The target is a YbaB/EbfC DNA-binding family protein from Actinomycetota.

Target sequence: MAYHPAVEEWLAKSQRLGEAIGAVQDAAFNNLRVRRAAPSDPDVMPEVDGWGTVTDVYLGEGVTQRYSASQLGEVIMSGLRECYAVLNDRRKEAAREAAPELDTELWFGSAEPTTAAADGSDDHNGSAERSRA

Starting minibinder sequence: PRPLAKPEGQTITVRELVADGRRLAVLELNNPALGYTQIIILEQDAAGRWRMRRSPIVLHRRPGDSVDAEIEAALRAVLAE

Predicted starting complex, target first:
Amino acid sequence: MAYHPAVEEWLAKSQRLGEAIGAVQDAAFNNLRVRRAAPSDPDVMPEVDGWGTVTDVYLGEGVTQRYSASQLGEVIMSGLRECYAVLNDRRKEAAREAAPELDTELWFGSAEPTTAAADGSDDHNGSAERSRA
Amino acid sequence: PRPLAKPEGQTITVRELVADGRRLAVLELNNPALGYTQIIILEQDAAGRWRMRRSPIVLHRRPGDSVDAEIEAALRAVLAE
């Protein structure tokens, strides 16, 4: 399909923008993996993707014998908190690598530990803030 | 703009069981602020390590809704392997 040269250029720019946005979504959300050990037990390592969804939980030998079920749940949660604490920085890093031509820093809001926001503003918490539509 | 839920509102319930001589652990992760539950089935291997057998199941449910039927289905799927 052929158009006036100005229209062809606009279409090509639009396509490159779409490809870059798709690359960021894949790198920072779909394919990103963050795994962190629980602070109290290196044999308890949950993992999340860039959406903040849990994708794996590693439990080493003997872990379920060390804890009651309630205690193990809290230990896993402490590892998840470690994952979420670094998640926005990891998203930003992946986005910069995937599409350096886009200014993606504003997509993820504040990275400070005391603040987080849905659309680049936050309530002073550094946790992941927009993992779903 | 919509408010965002914080991950610190999540909780995990862990249940261990033995079925067909296999040691399993069911993790039920609840995020009431985002309205979802994840179900994760781990199986203990011969070395005593726990391995995830299937991809986590994600359910969009209100806090307090039972997910027992989904847990049972996930367990049946793992045991059929």
């Amino acid at each position: 399909m052929a158009y006036h040269p100005a229209v062809e250029e606009w279409l090509a720019k639009s396509q490159r923008l779409g490809e870059a946005i798709g690359a960021v979504q894949d790198a920072a959300f779909n394919n990103l993996r963050v795994r962190r050990a629980a602070p109290s037990d290196p044999d308890v390592m949950p993992e999340v993707d860039g959406w903040g969804t849990v994708t794996d939980v590693y439990l080493g030998e003997g872990v379920t014998q060390r804890y009651s079920a309630s205690q193990l749940g809290e230990v896993i949660m402490s590892g998840l908190r470690e994952c979420y604490a670094v998640l926005n920085d990891r998203r930003k890093e992946a986005a910069r690598e995937a599409a350096p031509e886009l200014d993606t820093e504003l997509w993820f809001g504040s990275a400070e530990p005391t603040t987080a926001a849905a659309d680049g503003s936050d309530d002073h918490n550094g946790s992941a803030e927009r993992s779903r539509a | 703009p919509r408010p965002l839920a914080k991950p610190e509102g999540q909780t995990i319930t862990v249940r261990e069981l033995v079925a067909d001589g296999r040691r399993l652990a069911v993790l039920e992760l609840n995020n009431p602020a985002l309205g979802y539950t994840q179900i994760i089935i781990l199986e203990q291997d011969a070395a005593g390590r726990w391995r995830m057998r299937r991809s986590p199941i994600v359910l969009h449910r209100r806090p307090g809704d039972s997910v027992d039927a989904e847990i049972e289905a996930a367990l049946r799927a793992v045991l059929a392997e």

All structures and binding effects here are predicted by computation; none was measured.

## The N-terminal loop and strand 4

What happens when the binder takes R2M and K6R in its N-terminal loop, plus G48N in strand 4? Predicted affinity is lower, so the starting design remains the baseline. Before mutation, binder Arg2 grazes target Ala133, binder Gly48 brushes target residues 60 to 62, and binder Lys6 has no stable partner. The mutant cannot be placed reliably on the target, so contacts cannot explain the loss.

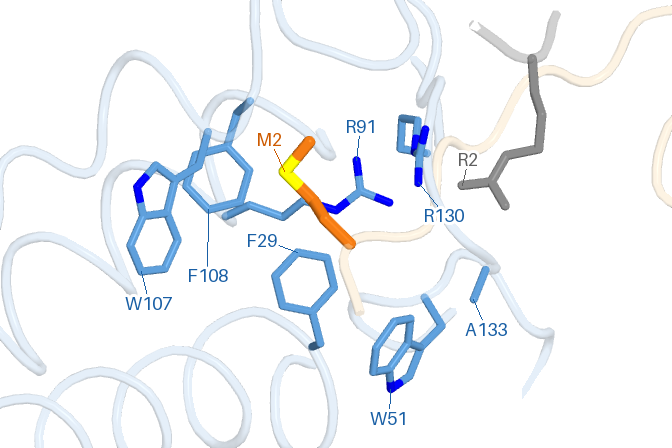
R2M laid onto the earlier pose, with the old side chain gray, the new one orange, and target residues including Phe29, Trp51 and Ala133 blue. Here and below, any dashes link polar atoms that lie close in one sampled model; a bond that most other predictions lack is treated as absent in the text.

## Positions 10, 12 and 50

How about Q10M in the loop, I12L in strand 1 and W50Y in strand 4? This mutant outperforms in silico and becomes the baseline. Binder Met10 still lies against target Met77 and Tyr84, without glutamine's hydrogen bond to the latter. Like the isoleucine before it, binder Leu12 covers Gly73, Ile76 and Met77, a nonpolar patch on a target helix. Binder Tyr50 keeps the backbone hydrogen bond with target Leu59 and rests on target Leu59 and Thr64, though the hydrogen bond to Thr64 goes. Nothing here singles out the helpful mutation.

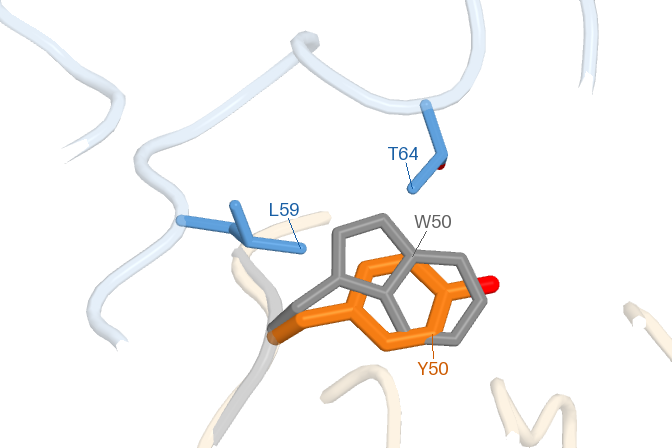
W50Y beside target Leu59 and Thr64, with the old binder laid onto the new pose.

## Lysine at position 50

Does Y50K help, joined by E16D in strand 1 and A47V in a loop? The calculation disfavors the set, and it is dropped. Binder Asp16 loses glutamate's faint contact with target Thr64 and Leu72, while binder position 47 still only grazes target Glu61. The lysine retains tyrosine's contacts with target Leu59 and Thr64, backbone bond included, so the cause is unclear.

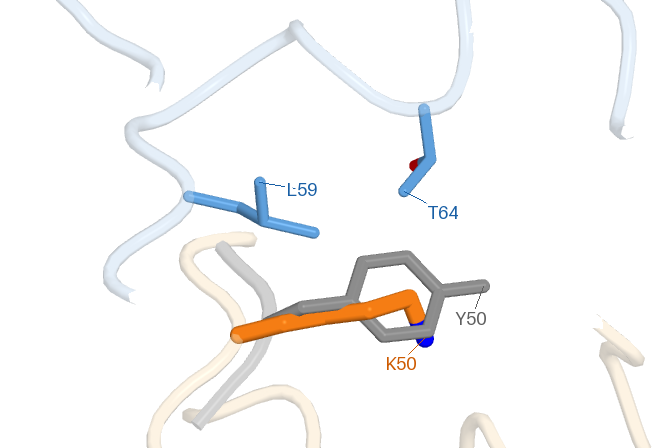
Y50K with target Leu59 and Thr64.

## Moving a branch point

What do L42I in strand 3 and V58N in strand 5 do? They are predicted to diminish binding and are not kept. Binder position 42 still meets target Leu59, and position 58 still skims target Thr53, but binder Leu4 leaves target Trp51. Isoleucine branches nearer the backbone and asparagine suits strands less well than valine, so either might subtly disturb the sheet.

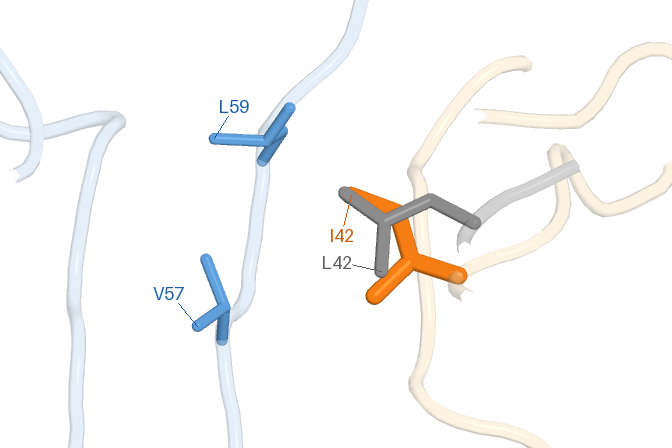
L42I near target Val57 and Leu59.

## Tryptophan at position 50

Suppose Y50W alone restores the original tryptophan: what follows? Predicted affinity is far lower, and tyrosine stays. The larger ring still reaches target Leu59 and Thr64, but the binder shifts, the backbone bond to Leu59 breaks, and binder Leu4 loses target Trp51. In this setting, the extra bulk may pull strand 4 away from the target's strand.

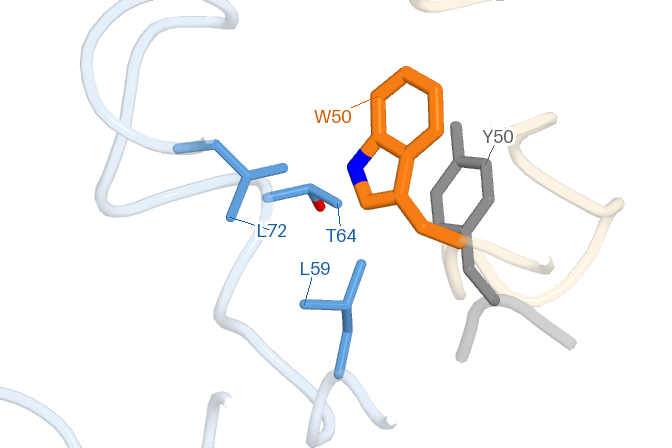
Y50W among target Leu59, Thr64 and Leu72.

## A longer side chain in strand 2

What does A25L do in strand 2? It is predicted to boost binding and joins the baseline. Binder Ala25 has no lasting target contact, whereas leucine reaches target Thr64. The gain belongs to this single mutation, plausibly because the longer nonpolar side chain fills space beside the threonine.

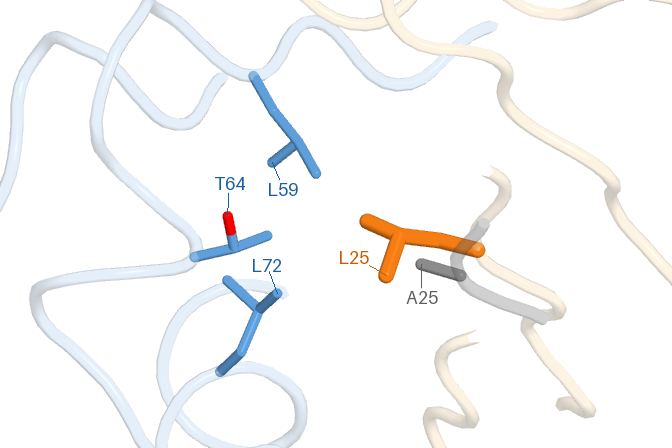
A25L with target Leu59, Thr64 and Leu72.

## Tryptophan alongside Leu25

With binder Leu25 in place, how does Y50W fare? Predicted affinity is about level, and the baseline keeps tyrosine. The pose shifts again, and binder Arg2 loses a salt bridge that it makes with target Asp49 in the baseline. This time, however, the backbone bond to target Leu59 survives along with the packing, which may explain why the same mutation is now tolerated.

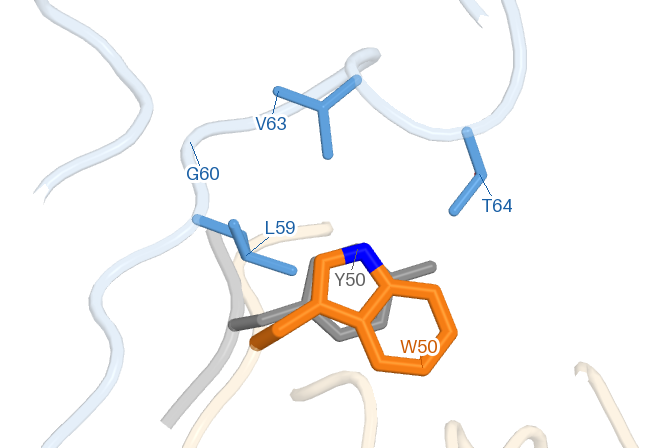
Y50W beside target Leu59, Gly60, Val63 and Thr64.

## Glutamine at position 10

What if M10Q returns this loop position to glutamine? The calculation has no clear preference, so methionine stays. It leans on target Tyr84, whereas glutamine hydrogen-bonds to that residue and lies against target Met77. The trade appears even, suggesting that Q10M was not the main source of the earlier gain.

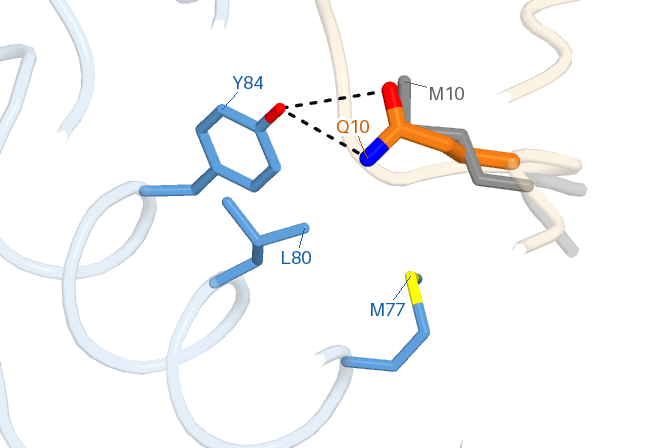
M10Q with target Met77, Leu80 and Tyr84.

## Polar residues in strands 1 and 4

Where do L12N, R49K and Y50E take the design? The mutant underperforms badly in silico and is discarded. Binder Asn12 loses target Ile76, Lys49 gives up arginine's contacts with target Tyr58 and Gly60, and binder Glu50 gains a hydrogen bond to target Thr64 but loses the backbone bond to Leu59.

The binder shifts, gaining contacts at target Thr53 and Thr55 while losing others at Asp49, Val57 and Leu72. An amide on the nonpolar helix patch is probably costly, though its share cannot be separated.

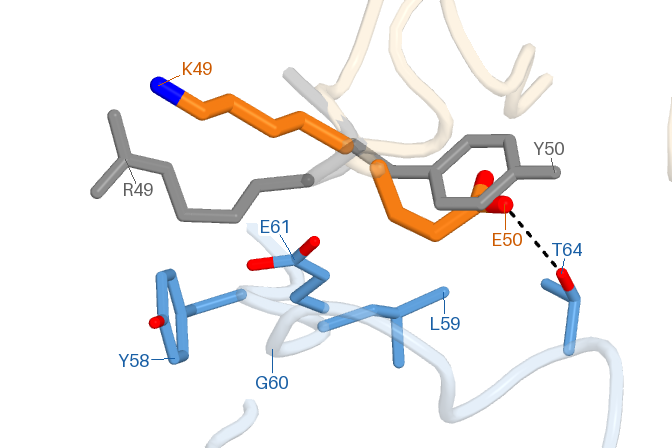
Y50E and R49K with target Tyr58, Leu59, Gly60, Glu61 and Thr64.

## Positions 25, 47 and 52

What comes of combining L25A, the loop mutation A47D, and M52L in strand 4? Predicted affinity falls, and the baseline holds. Binder Ala25 cannot reach target Thr64, although binder Glu16 now does. Binder Leu52 keeps target Asp56 but loses Thr55, position 47 stays marginal, and the binder's Arg2 salt bridge goes. Undoing the favorable A25L likely accounts for part of the loss.

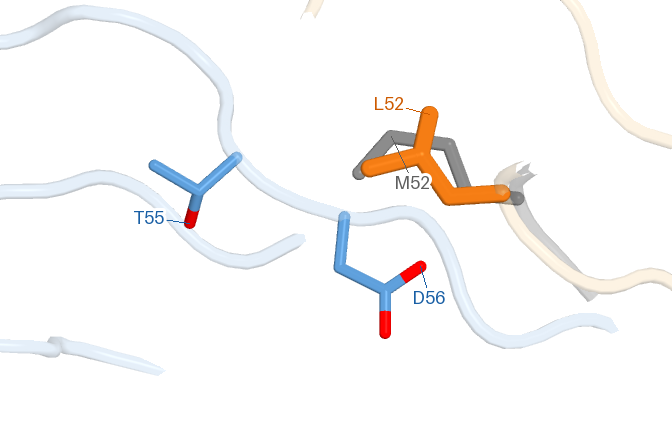
M52L against target Thr55 and Asp56.

## An amide and an acid

Does pairing M10Q with N31D in strand 2 change anything? The mutant roughly ties the baseline in silico and is not adopted. Binder Gln10 only brushes target Met77 and Tyr84, and position 31 stays off the interface. Binder Arg49 gains target Glu61, perhaps offsetting the loss of the Arg2 salt bridge and of binder Gln38's packing against target Val54.

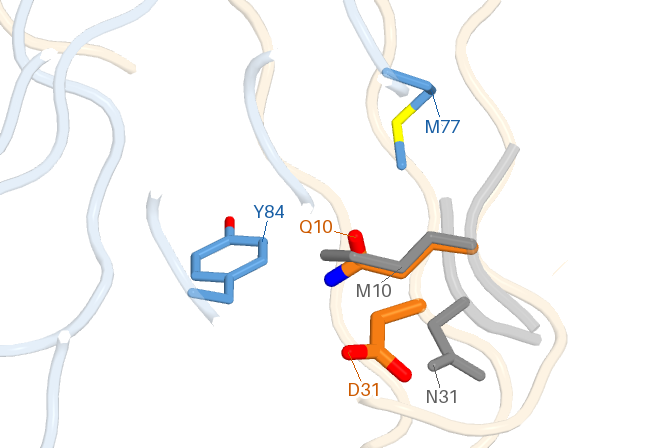
M10Q and N31D with target Met77 and Tyr84, the old binder laid onto the new pose.

## Swaps within chemical families

What should we expect from R2K, with L27F in strand 2 and I40V in strand 3? They are strongly disfavored by the calculation, and none is kept. Lysine loses all of binder Arg2's contacts, with target Asp49, Trp51 and Thr53. The shorter binder Val40 scarcely reaches target Val54, while binder Phe27 keeps target Val57 and adds Ile76.

Elsewhere, binder Leu42 and Arg49 lose contacts, and Tyr50 loses its backbone bond to target Leu59. Even conservative swaps, taken together, can apparently unsettle the strand pairing.

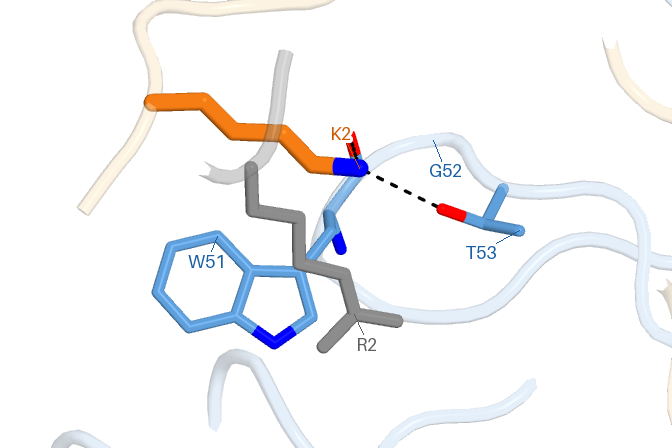
R2K near target Trp51, Gly52 and Thr53, with the old binder laid onto the new pose.

## Across the sheet

How do L12I, Q38R in strand 3, and M52I fare together? They are predicted to diminish binding, so the baseline stands. Binder Ile12 covers the same helix patch, and Arg38 keeps glutamine's hydrogen bond to the backbone of target Val54 while adding target Thr53. Binder Ile52, however, nearly lets go of target Thr55 and Asp56, and the binder's Arg2 salt bridge disappears. Methionine's reach may matter at position 52, though no mutant isolates it.

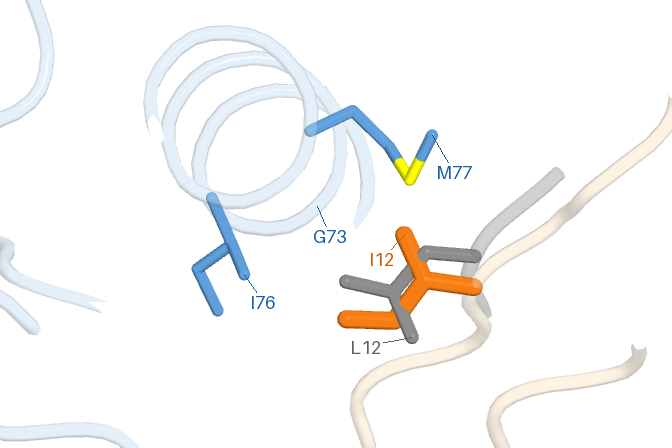
L12I against target Gly73, Ile76 and Met77.

## A charge at position 4

What does L4E do in the N-terminal loop? Predicted affinity hardly moves, and leucine is retained. Binder Leu4 only skims target Trp51 and Arg91 in this baseline, so little seems lost when glutamate finds no partner. Binder Arg49 gains target Glu61 as binder Arg2 loses its salt bridge.

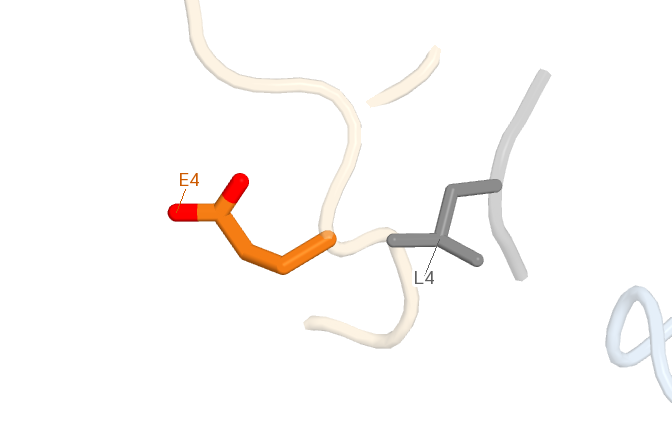
L4E with the old binder laid onto the new pose and no target residue near enough to draw.

## The loop and the helix

What about A5F in the loop with A73E in the binder's helix? The calculation favors the pair, and both enter the baseline. Binder Ala5 lay against target Gly52 and Tyr84; phenylalanine keeps Gly52, leaves Tyr84 and forms a backbone-to-backbone hydrogen bond with target Trp51. Binder position 73 has no steady target contact either way.

Binder Leu29, Gln38 and Arg49 gain packing on target Leu80, Thr53 and Glu61, respectively, while binder Leu25, Leu27 and Gln38 lose it on target Thr64, Val57 and Val54. A reseated loop is a plausible cause, but neither mutation is tested alone.

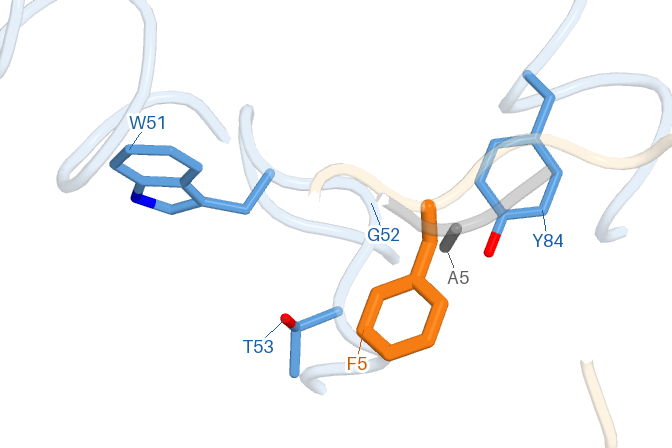
A5F with target Trp51, Gly52, Thr53 and Tyr84.

## Serine at position 50

What happens if Y50S removes the ring altogether? Predicted binding is essentially unchanged, and tyrosine remains. Serine loses target Thr64 but keeps both the packing and the backbone bond with target Leu59. Binder Gln44 now hydrogen-bonds to that threonine, and binder Leu27 regains target Val57. The ring seems dispensable when the backbone stays paired and neighbors compensate.

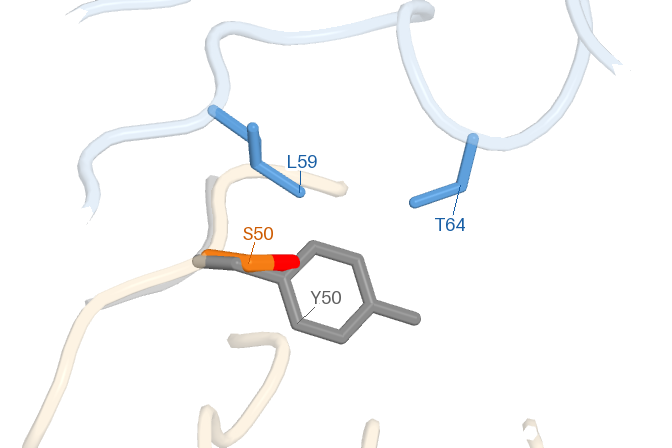
Y50S beside target Leu59 and Thr64.

## Positions 2, 10 and 12

How does the binder respond to R2V, M10Y and L12I? This mutant underperforms in silico and is set aside. Binder Val2 loses arginine's hold on target Asp49 and Trp51, and binder Tyr10 leaves target Tyr84, merely grazing Met77. Binder Ile12 keeps the helix patch. New contacts with target Val57, Ile76 and Arg81 apparently fail to offset the losses, which include binder Phe5's backbone bond and binder Pro56's contact with target Thr53.

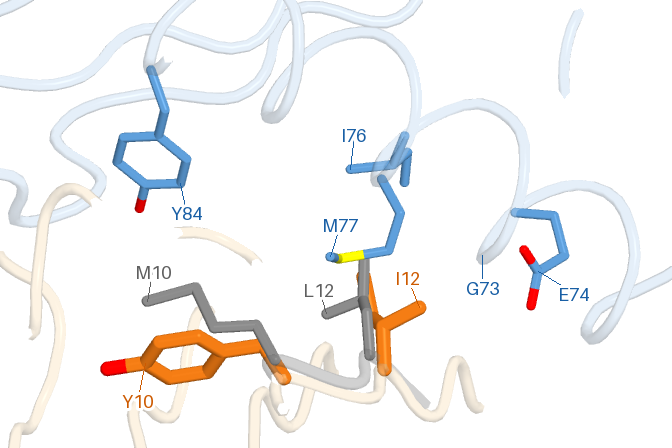
L12I and M10Y with target Gly73, Glu74, Ile76, Met77 and Tyr84.

## A ring in strand 3

What does Q38Y do on its own? Predicted affinity is lower, so glutamine stays. Tyrosine still touches target Thr53 but lacks glutamine's hydrogen bond to the backbone of target Val54. Binder Leu27 regains target Val57, yet binder Leu4 loses target Phe29 and Trp51, and binder Phe5 loses its backbone bond. The rigid ring may both misplace the hydrogen-bond donor and displace the loop.

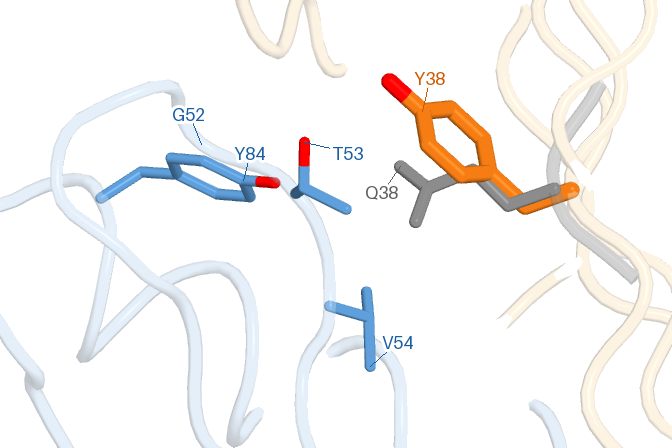
Q38Y among target Gly52, Thr53, Val54 and Tyr84.

## What this target wants

The best design carries A5F, Q10M, I12L, A25L, W50Y and A73E. It far outperforms the start in silico, and its interface is modelled with confidence.

Final sequence: PRPLFKPEGMTLTVRELVADGRRLLVLELNNPALGYTQIIILEQDAAGRYRMRRSPIVLHRRPGDSVDAEIEEALRAVLAE

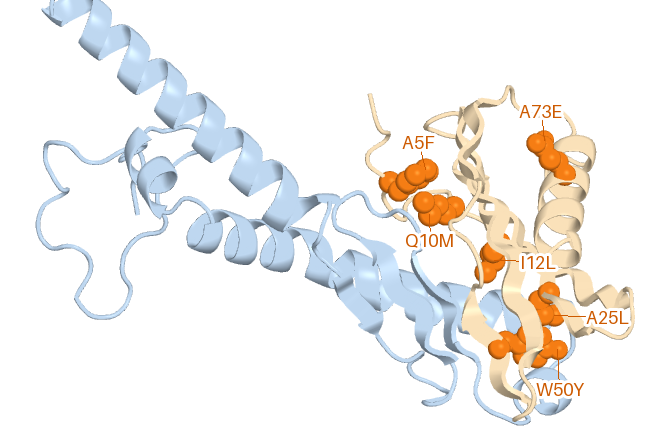
The final complex, with the target pale blue, the binder pale orange, and side chains that differ from the start as orange spheres.

So what do the predictions favor? The clearest pattern is backbone pairing between binder position 50 and target Leu59, which is missing in every large loss. Tyrosine supports it, serine does about as well where tested, and tryptophan depends on its surroundings. Along the same stretch of target, the favored binder places Arg49 on target Tyr58, Leu42 on target Val57 and Leu59, Ile40 on target Val54, and a long, flexible Met52 across target Val54 to Asp56. Binder position 38 appears to want a flexible donor, such as glutamine, for the backbone of target Val54.

Against the target's helical surface, the predictions favor nonpolar binder residues: Pro7, Leu12, Val14 and Leu29, with methionine or glutamine at position 10. Leucine is preferred to alanine at binder position 25, although its target contact does not persist. In the binder's loop, Arg2, Leu4 and Phe5 gather around target Trp51. Every mutant replacing Arg2 underperforms, always with other mutations present, yet its salt bridge can vanish at little predicted cost.

The calculations argue against tyrosine at binder position 38 and anything that unpairs strand 4. More tentatively, since these come only in combinations, they discourage a polar residue at 12, a shorter one at 40 and branched ones at 52.